Changing an antibody against a UPF0250 protein

The starting design is an antibody Fv aimed at the gammaproteobacterial UPF0250 protein FXF61_03770, possibly a single domain of it.

Target: MTEETVQQPPKIEFPCADYPIKIIGDNCDNFIEVILEVIQRHAPDLDPESVRRRDSSKGRYLSVQICIDAQSVEQLENINRDLRETGIVRMVL

Starting design: VH: QVQLVQSGAEVKKPGSSVKVSCKASGYDIKLELNHWVRQAPGQGLEWIGWISPLYDTTEYNEKFKGKATITADESTNTAYMELSSLRSEDTAVYYCARGWLQIALSYWGQGTLVTVSS VL: DIQMTQSPSTLSASVGDRVTITCRSSQSLSSGGMEADLEWYQQKPGKAPKLLIYKASNLESGVPARFSGSGSGTEFTLTISSLQPDDFATYYCFQSEDLTYTFGQGTKVEVK

Predicted structure:
Amino acid sequence: MTEETVQQPPKIEFPCADYPIKIIGDNCDNFIEVILEVIQRHAPDLDPESVRRRDSSKGRYLSVQICIDAQSVEQLENINRDLRETGIVRMVL
Amino acid sequence: QVQLVQSGAEVKKPGSSVKVSCKASGYDIKLELNHWVRQAPGQGLEWIGWISPLYDTTEYNEKFKGKATITADESTNTAYMELSSLRSEDTAVYYCARGWLQIALSYWGQGTLVTVSS
Amino acid sequence: DIQMTQSPSTLSASVGDRVTITCRSSQSLSSGGMEADLEWYQQKPGKAPKLLIYKASNLESGVPARFSGSGSGTEFTLTISSLQPDDFATYYCFQSEDLTYTFGQGTKVEVK
């Protein structure tokens, strides 16, 4: 018989270098341009060459991976909100 | 501390339904995907589906469409899975799980045994 | 959906053995230069699964260093460099690349 380990609360200290964000949404012509505009509004030092992309099965969705130097929870919340408001983002992870 | 606590074991008759709950503490249910996973006796793990309350979306393993319905109540930080039209082959342990920082199943509930018998 | 195939289904081993478990996906999990969203889980009877490896090769905090993950594209490997008594368990790979997710069928590591 083994005792279950208590899970620790998630904690992120800011500033947090190389904070990963994955954005999944509609595979439309301007998806990456729209996403980058939103991210750069809040994280202007984003390196565009660090952006990675992958089409989903059958090409319905586009998945984009970026990393930013995250400064605060508020910054991440604002990015998430603005990505949602684009209307083309299905999920941010 | 992050903790997922599921409702207790259920014994059900064929043809009925069951609703399993998964209450989270230690973080907001809206922030990550909330998953359900099944394990029939002596069998492997099967992913059932997820809900994102933030995006008001769900996705399901095709096998469980029409069988499972996943919902969430943000005010109580609780996710739910309802299984309909229960059959004996629905007997299994059902787990909830939550992601963190692009890891899909970082935190797990203790499991809920659902037994379907005449 | 992306199908995940694990091998072997059952593996008999002794304490001290090097154990290798393979997981193959029906399509690439690392295209576009992205790390594969491939995880490994350990499960003991009567317990919830426990995360070991994320993004194919990253060791979760608190997991012993004898565990390692490798692979890219469609082929991934979990290795236990020197099997310990605590490692007799069932291991699952799991893909979370798209919006629909899939477990491999599992590999039971048993006492020889």
């Amino acid at each position: 018989m083994t005792e279950e380990t208590v899970q620790q609360p998630p904690k992120i200290e800011f500033p947090c270098a190389d904070y990963p964000i994955k954005i999944i949404g509609d595979n439309c012509d301007n998806f990456i341009e729209v996403i980058l505009e939103v991210i750069q509004r809040h994280a202007p030092d984003l390196d565009p060459e660090s952006v990675r992309r992958r089409d989903s099965s059958k090409g319905r969705y586009l998945s984009v991976q970026i990393c930013i130097d995250a400064q605060s929870v508020e910054q991440l919340e604002n990015i998430n909100r603005d990505l949602r408001e684009t209307g083309i983002v299905r999920m941010v992870l | 501390q992050v903790q997922l606590v599921q409702s207790g074991a259920e014994v059900k008759k064929p043809g009925s339904s069951v609703k399993v709950s998964c209450k989270a503490s230690g973080y907001d249910i809206k922030l990550e995907l909330n998953h359900w996973v099944r394990q029939a006796p002596g069998q492997g793990l099967e992913w059932i589906g997820w809900i994102s309350p933030l995006y008001d979306t769900t996705e399901y393993n095709e096998k469980f469409k029409g069988k499972a319905t996943i919902t969430a109540d943000e005010s109580t930080n609780t996710a739910y899975m309802e299984l309909s039209s229960l059959r004996s082959e629905d007997t299994a342990v059902y787990y909830c799980a939550r992601g963190w920082l692009q890891i899909a199943l970082s935190y797990w509930g203790q499991g809920t045994l659902v037994t379907v018998s005449s | 959906d992306i199908q995940m195939t694990q091998s072997p289904s059952t593996l008999s081993a002794s304490v001290g053995d090097r154990v290798t478990i393979t997981c193959r996906s029906s399509q690439s999990l690392s295209s576009g230069g992205m790390e594969a969203d491939l995880e490994w889980y350990q499960q003991k009877p009567g317990k919830a699964p426990k995360l070991l490896i994320y993004k194919a090769s990253n060791l979760e905090s608190g997991v012993p260093a004898r565990f390692s993950g490798s692979g890219s594209g469609t082929e991934f490997t979990l290795t236990i460099s020197s099997l310990q008594p605590d490692d007799f368990a069932t291991y699952y790979c799991f893909q979370s690349e798209d919006l629909t997710y899939t477990f491999g069928q599992g590999t039971k590591v048993e006492v020889k």

All structures and binding effects here are computed rather than measured, and may be mistaken. Numbering is sequential along each chain. Antibody residues are marked heavy or light; unmarked residues are the target's.

Heavy Tyr55 lies against Asn80, Arg84, Met91 and Val92, heavy Trp100 covers Pro10 and Ile12, and heavy Gln102 hydrogen-bonds to Gln65 and the Leu93 backbone. Light Asp37 and Glu97 form salt bridges with Lys22 and Arg54, respectively. Each step modifies the reference, the best design so far.

1. What do heavy G26P/Y55L and light E97Y/D98N do? They are predicted to diminish binding greatly. No reliable pose emerges. Losing the heavy Tyr55 hydrogen bond to Asn80 and the light Glu97 charge beside Arg54 may contribute.

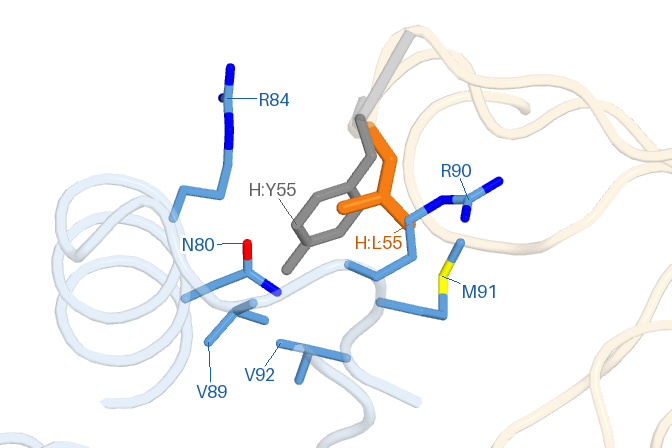
Heavy Y55L overlaid on the earlier pose near Asn80, Arg84 and Met91, with old side chains gray, new ones orange and target residues blue. Here and below, any dashes link polar atoms that lie close in one sampled model; some don't hold up in repeat predictions, and the text doesn't count them.

2. How do heavy L33I/L54K and light G32F/L99S fare? The variant is less likely to bind, by the model. Light Phe32 spreads over the Arg52–Arg54 strand, but the pose moves and heavy Gln102 loses its hydrogen bonds. Small, polar light Ser99 also gives up leucine's hydrophobic packing on Ile24, Tyr61 and Met91.

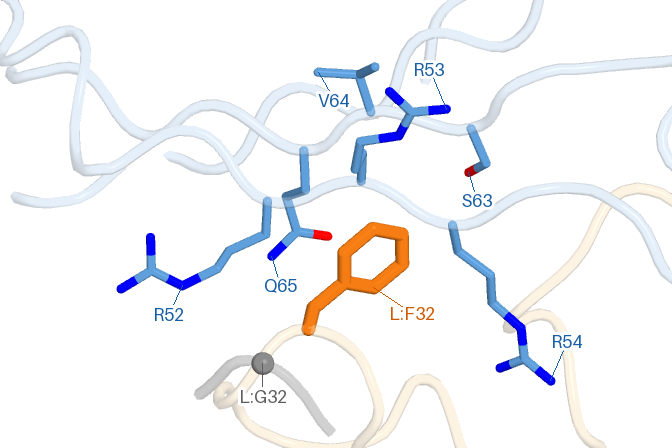
Light G32F by Arg52, Arg54 and Gln65, with the old binder overlaid on the new pose.

3. What follows from heavy G26Q/L54Y/T57F? Predicted binding is about unchanged, so the reference stays. Heavy Tyr54 and Phe57 lay their rings against Arg84 and Arg90, respectively, while light Glu97 loses a backbone hydrogen bond to Arg54, perhaps offsetting the gain.

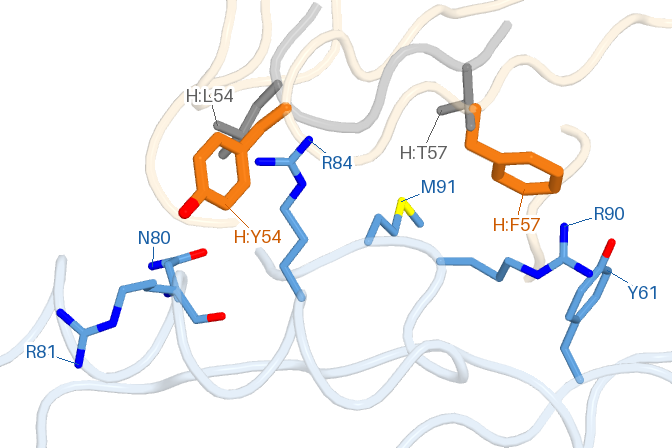
Heavy L54Y/T57F near Asn80, Arg84 and Arg90.

4. And heavy L54F/Y107D with light S96G? These are predicted to diminish binding. Heavy Phe54 adds packing on Arg84, but heavy Asp107 lacks the ring that rested on Gln7. The binder shifts, shedding hydrophobic contacts with Pro9 and Val92.

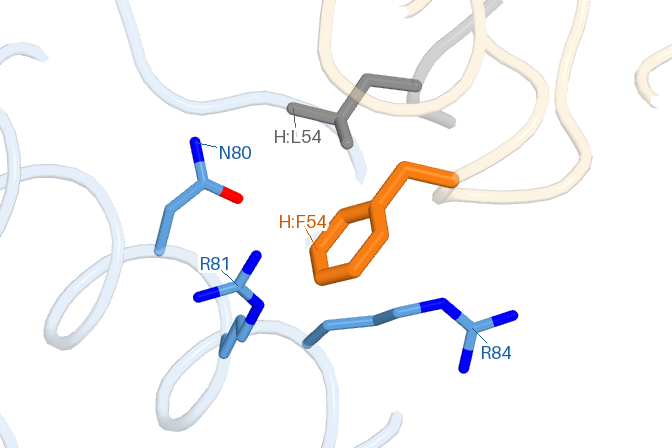
Heavy L54F beside Asn80, Arg81 and Arg84.

5. What comes of heavy Q102G and light G33N/D37E? By the model, binding becomes less likely. Light Asn33 bonds to the Arg53 backbone, and the longer light Glu37 reaches both Lys22 and Arg54. These gains apparently cannot replace heavy Gln102, since glycine has no side chain to engage Pro20, Gln65 or Leu93.

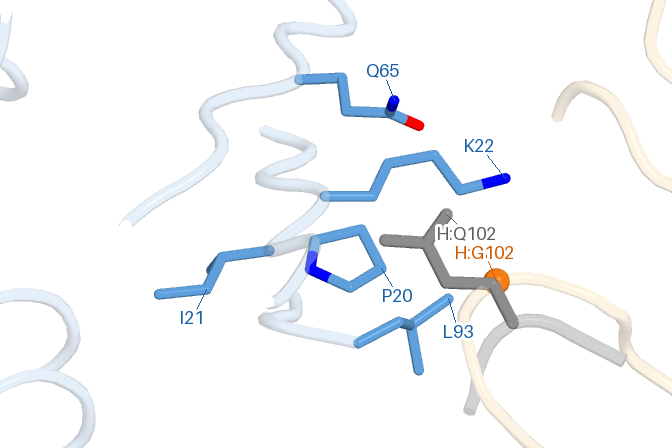
Heavy Q102G near Pro20, Gln65 and Leu93.

6. Where do heavy L54D/Y107E and light G32Y/L99R lead? The variant is far less likely to bind, by the model. Heavy Asp54 pairs with Arg84 and light Tyr32 packs broadly around Arg52, yet charged light Arg99 leaves the hydrophobic patch at Ile24 and Met91. As in step 2, the pose shifts and heavy Gln102 loses its hydrogen bonds.

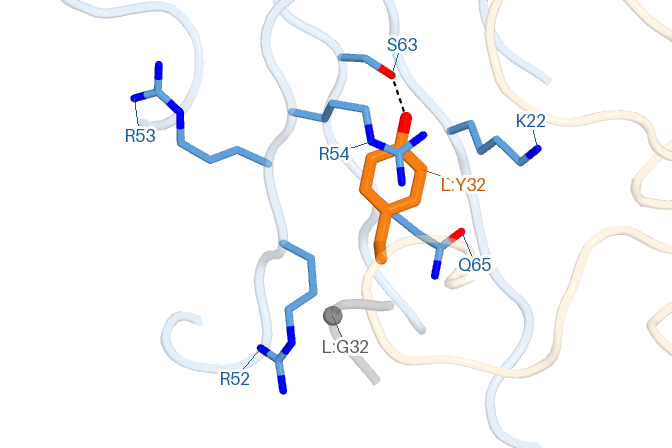
Light G32Y by Lys22, Arg52 and Ser63, with the old binder overlaid on the new pose.

7. How about heavy L101Y/Y107F and light Q27N? The combination is predicted to diminish binding. Heavy Tyr101 adds contact with Ile12, and heavy Phe107 with Pro9, but heavy Gln102 lets go of Gln65 and Leu93. The larger ring next to it may be responsible.

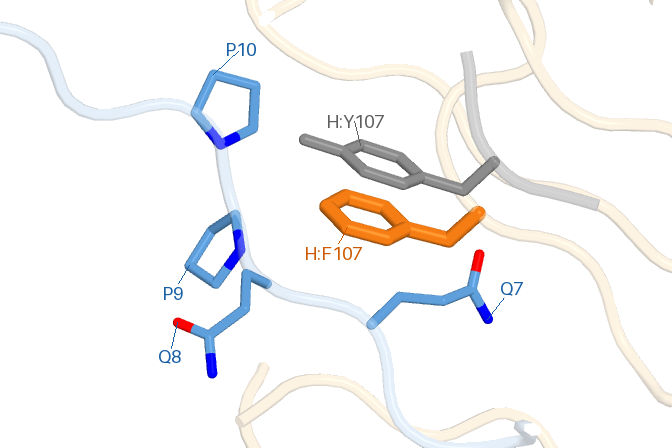
Heavy Y107F alongside Gln7, Pro9 and Pro10.

8. What is the effect of heavy L33V and light S31K? They are predicted to boost binding, and the variant becomes the reference. Their own contacts hardly explain it: heavy Val33 keeps Met91 but loses Leu93, and light Lys31 still rests on Arg54. The benefit may be indirect, as heavy Ile29 reaches Val73 and heavy Thr57 and Thr58 engage Arg90.

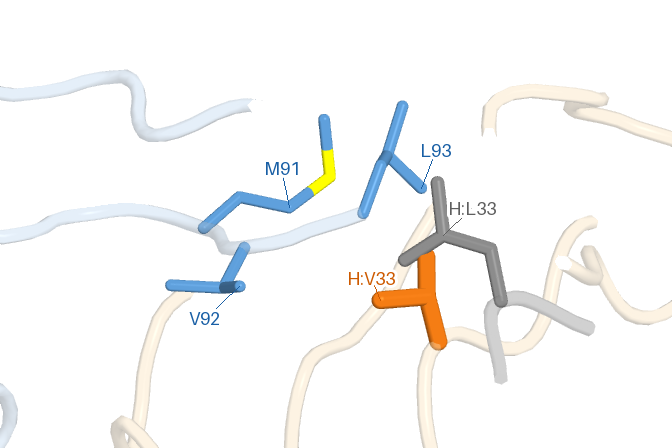
Heavy L33V near Met91 and Leu93.

9. What happens with heavy T57Q/W100F? The model makes this variant less likely to bind. Heavy Gln57 lacks threonine's hydrogen bond to the Arg90 backbone, and neighbouring heavy Thr58 and Glu59 lose their bonds to Arg90 too. The smaller heavy Phe100 keeps Pro10 but misses Ile12.

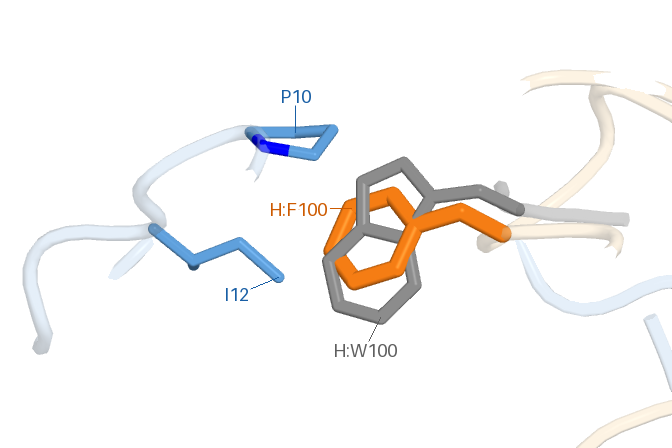
Heavy W100F beside Pro10 and Ile12.

10. What if heavy W100F comes with light G33N? Predicted binding holds roughly level, and the reference stands. Heavy Phe100 now covers both Pro10 and Ile12, suggesting that a smaller ring can serve. Light Asn33 again bonds to the Arg53 backbone, while heavy Ile29 leaves Val73.

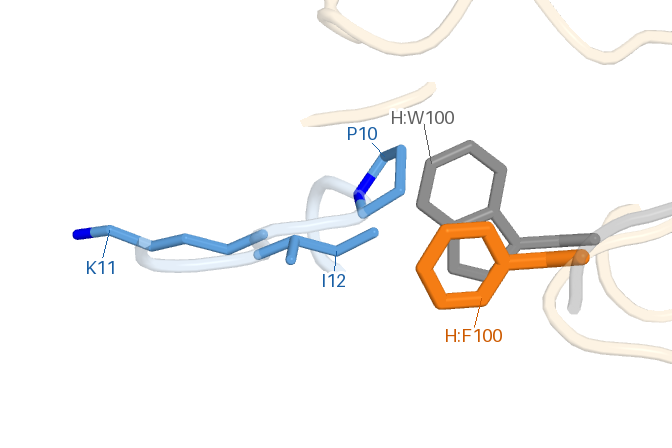
Heavy W100F with Pro10, Lys11 and Ile12.

11. How does the design take heavy L54E/E59Q/Y107D and light D98N? Binding is predicted to diminish sharply. With no dependable pose, the cause is uncertain. Heavy Gln59 lacks the charge that paired with Arg90, and heavy Asp107 replaces a ring that covered Gln7, Pro9 and Pro10.

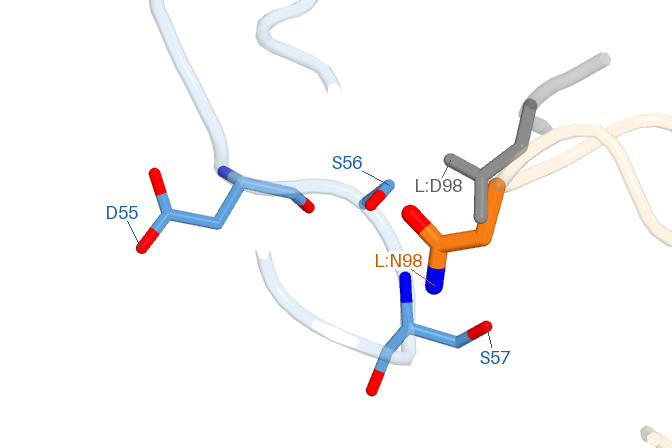
Light D98N overlaid on the earlier pose near Ser56 and Ser57.

12. What about heavy L101I/Y107R and light G33K/D98T? By the model, binding is much less likely. Again the complex cannot be placed with confidence. The ring of heavy Tyr107 is gone, and adding light Lys33 while removing light Asp98 plausibly suits the arginine-rich strand poorly.

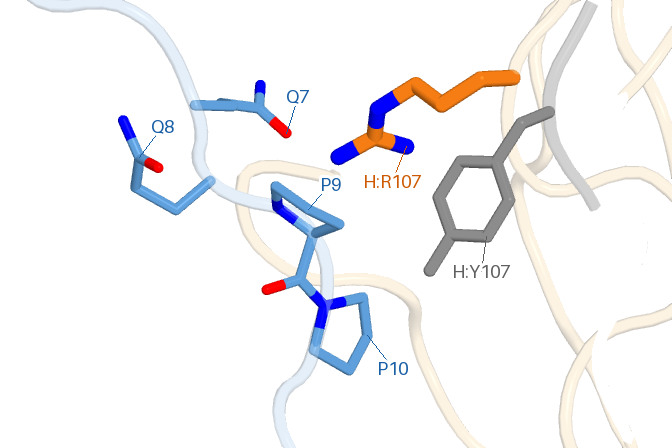
Heavy Y107R near Gln7, Pro9 and Pro10.

13. What results from heavy W50T/T57Q/W100Y and light K55S? The variant is more likely to bind, by the model, and becomes the reference. Heavy Thr50 only grazes Met91, perhaps making room for heavy Gln57, which now packs there and hydrogen-bonds to Arg84, unlike in step 9. Heavy Tyr100 keeps Pro10, light Ser55 has no lasting contact, and heavy Lys30 gains a salt bridge to Glu77.

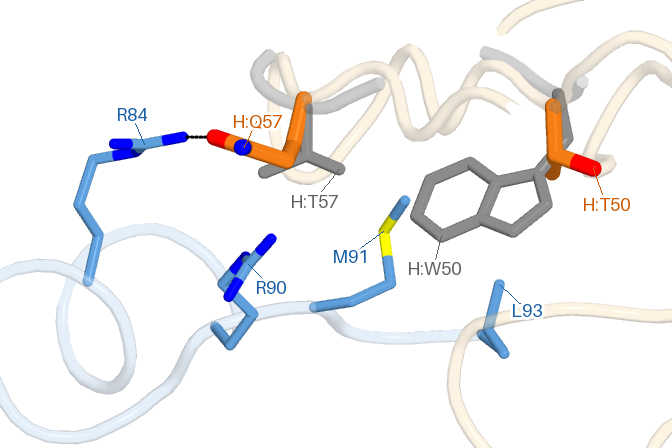
Heavy T57Q/W50T by Arg84 and Met91, with the old binder overlaid on the new pose.

14. How do heavy Y55F/Y100V/Q102D and light E97W turn out? They are predicted to diminish binding substantially. In a shifted pose, heavy Phe55 reaches Ile21 and Leu93 and heavy Val100 still meets Pro10. However, heavy Asp102 loses glutamine's contact with Pro20, and neutral light Trp97 forfeits the salt bridge and backbone hydrogen bond to Arg54.

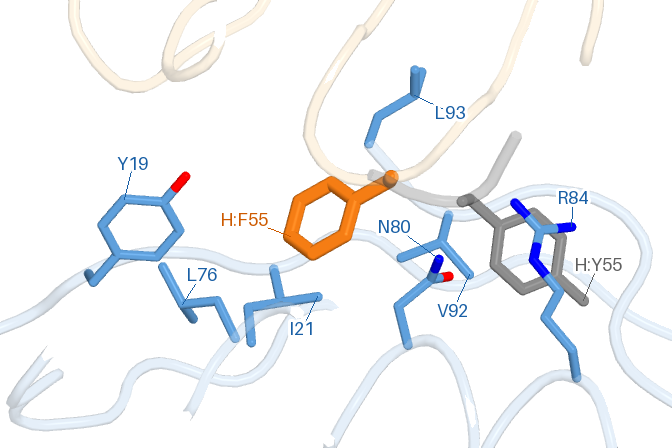
Heavy Y55F near Ile21, Asn80 and Leu93.

15. And heavy Y55F with light E35D/L99P? This set is predicted to boost binding and gives the next reference. Without a hydroxyl, heavy Phe55 trades its bond to the Val89 backbone for packing on Tyr19, Ile21 and Leu93, a fitting home for a nonpolar ring. Light Pro99 retains Met91, while light Asp35 gives up a backbone bond to Arg54. Step 14's loss therefore probably involves its other changes.

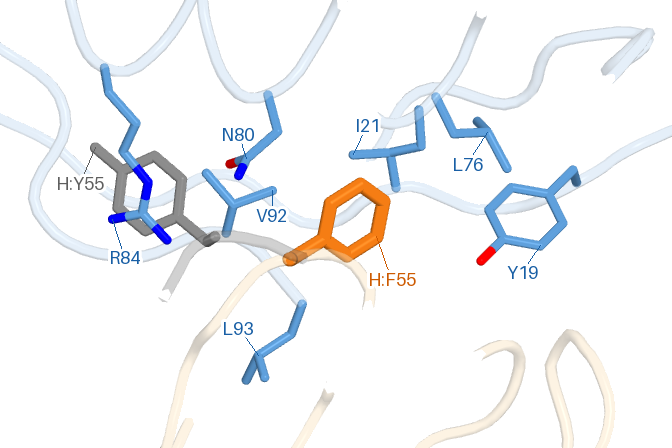
Heavy Y55F among Tyr19, Ile21, Val92 and Leu93.

16. What do heavy E32Y/L54Y/Y107L and light K31F bring? The variant is far less likely to bind, by the model. Heavy Tyr54 leaves Leu76 and Glu77 for Arg84, heavy Leu107 leaves Pro10 for Gln7, and heavy Tyr32 merely brushes Glu77. Light Phe31 adds Arg53, but the heavy Lys30–Glu77 salt bridge and heavy Phe55's contact with Tyr19 disappear.

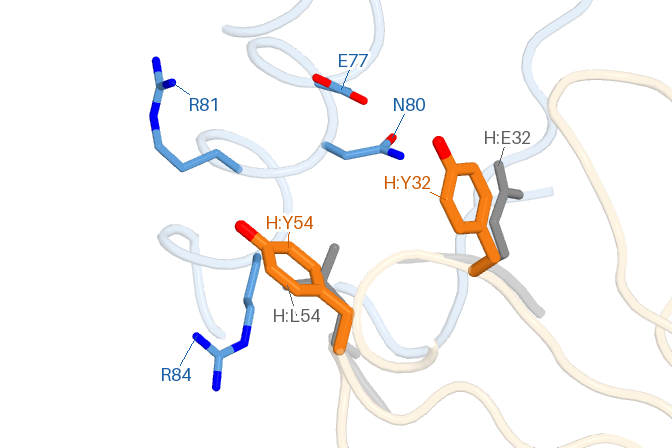
Heavy L54Y/E32Y by Glu77 and Arg84, with the old binder overlaid on the new pose.

17. What is the outcome of heavy G26D/Y27L/Y100D? A large drop in binding is predicted. Heavy Asp26 finds no stable partner, heavy Leu27 loses Lys11, and heavy Asp100 keeps only Pro10. Heavy Arg98 also loses its bond to the Pro10 backbone. This largely nonpolar stretch seems to prefer broad rings.

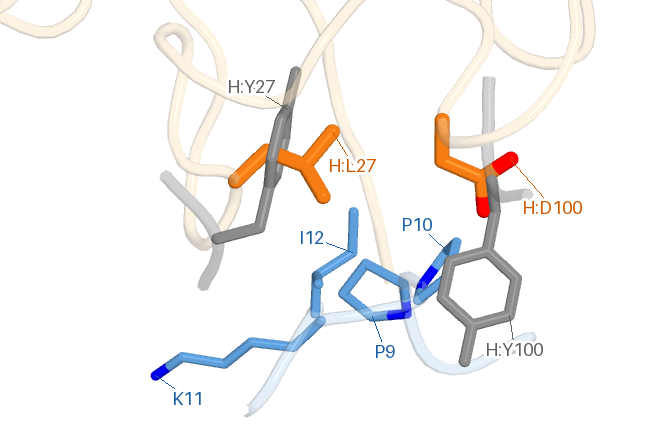
Heavy Y100D/Y27L near Pro10, Lys11 and Ile12.

The best design comes from step 15, carrying heavy L33V/W50T/Y55F/T57Q/W100Y and light S31K/E35D/K55S/L99P. It is far more likely to bind than the start, by the model, and its predicted interface is confident.

Final design: VH: QVQLVQSGAEVKKPGSSVKVSCKASGYDIKLEVNHWVRQAPGQGLEWIGTISPLFDQTEYNEKFKGKATITADESTNTAYMELSSLRSEDTAVYYCARGYLQIALSYWGQGTLVTVSS VL: DIQMTQSPSTLSASVGDRVTITCRSSQSLSKGGMDADLEWYQQKPGKAPKLLIYSASNLESGVPARFSGSGSGTEFTLTISSLQPDDFATYYCFQSEDPTYTFGQGTKVEVK

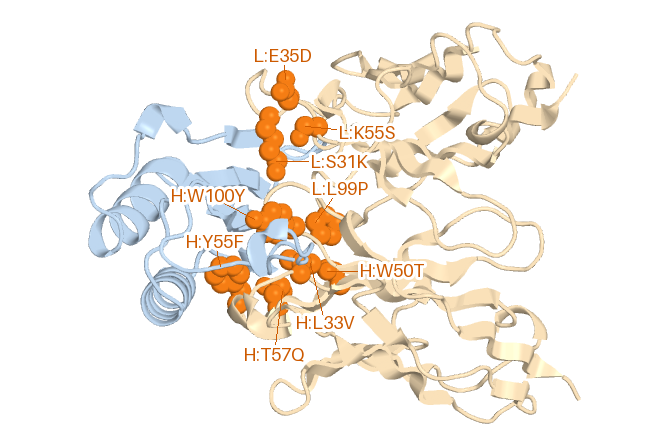
The final complex, with the target pale blue, the binder pale orange and side chains that differ from the start as orange spheres.

Because changes come in groups, the lessons for individual positions are inferences. The predictions favor a nonpolar ring at heavy 55 against Tyr19, Ile21, Val92 and Leu93, with glutamine at heavy 57 bonding to Arg84 and the Val92 backbone, alongside a small heavy 50. They favor aromatics at heavy 27, 100 and 107 along Pro10–Ile12, and leucine at heavy 54 and 101. Complementary charges complete the interface: heavy Lys30 with Glu77, light Asp37 with Arg52, and light Asp98 with Arg54. Light 99 suits a nonpolar residue against Met91.

The predictions discourage charge at heavy 54, 100 or 107, rings at light 32, polar residues at light 99, and removing the acids at light 97 and 98. Extra contacts are a poor bargain when they come with the loss of established ones.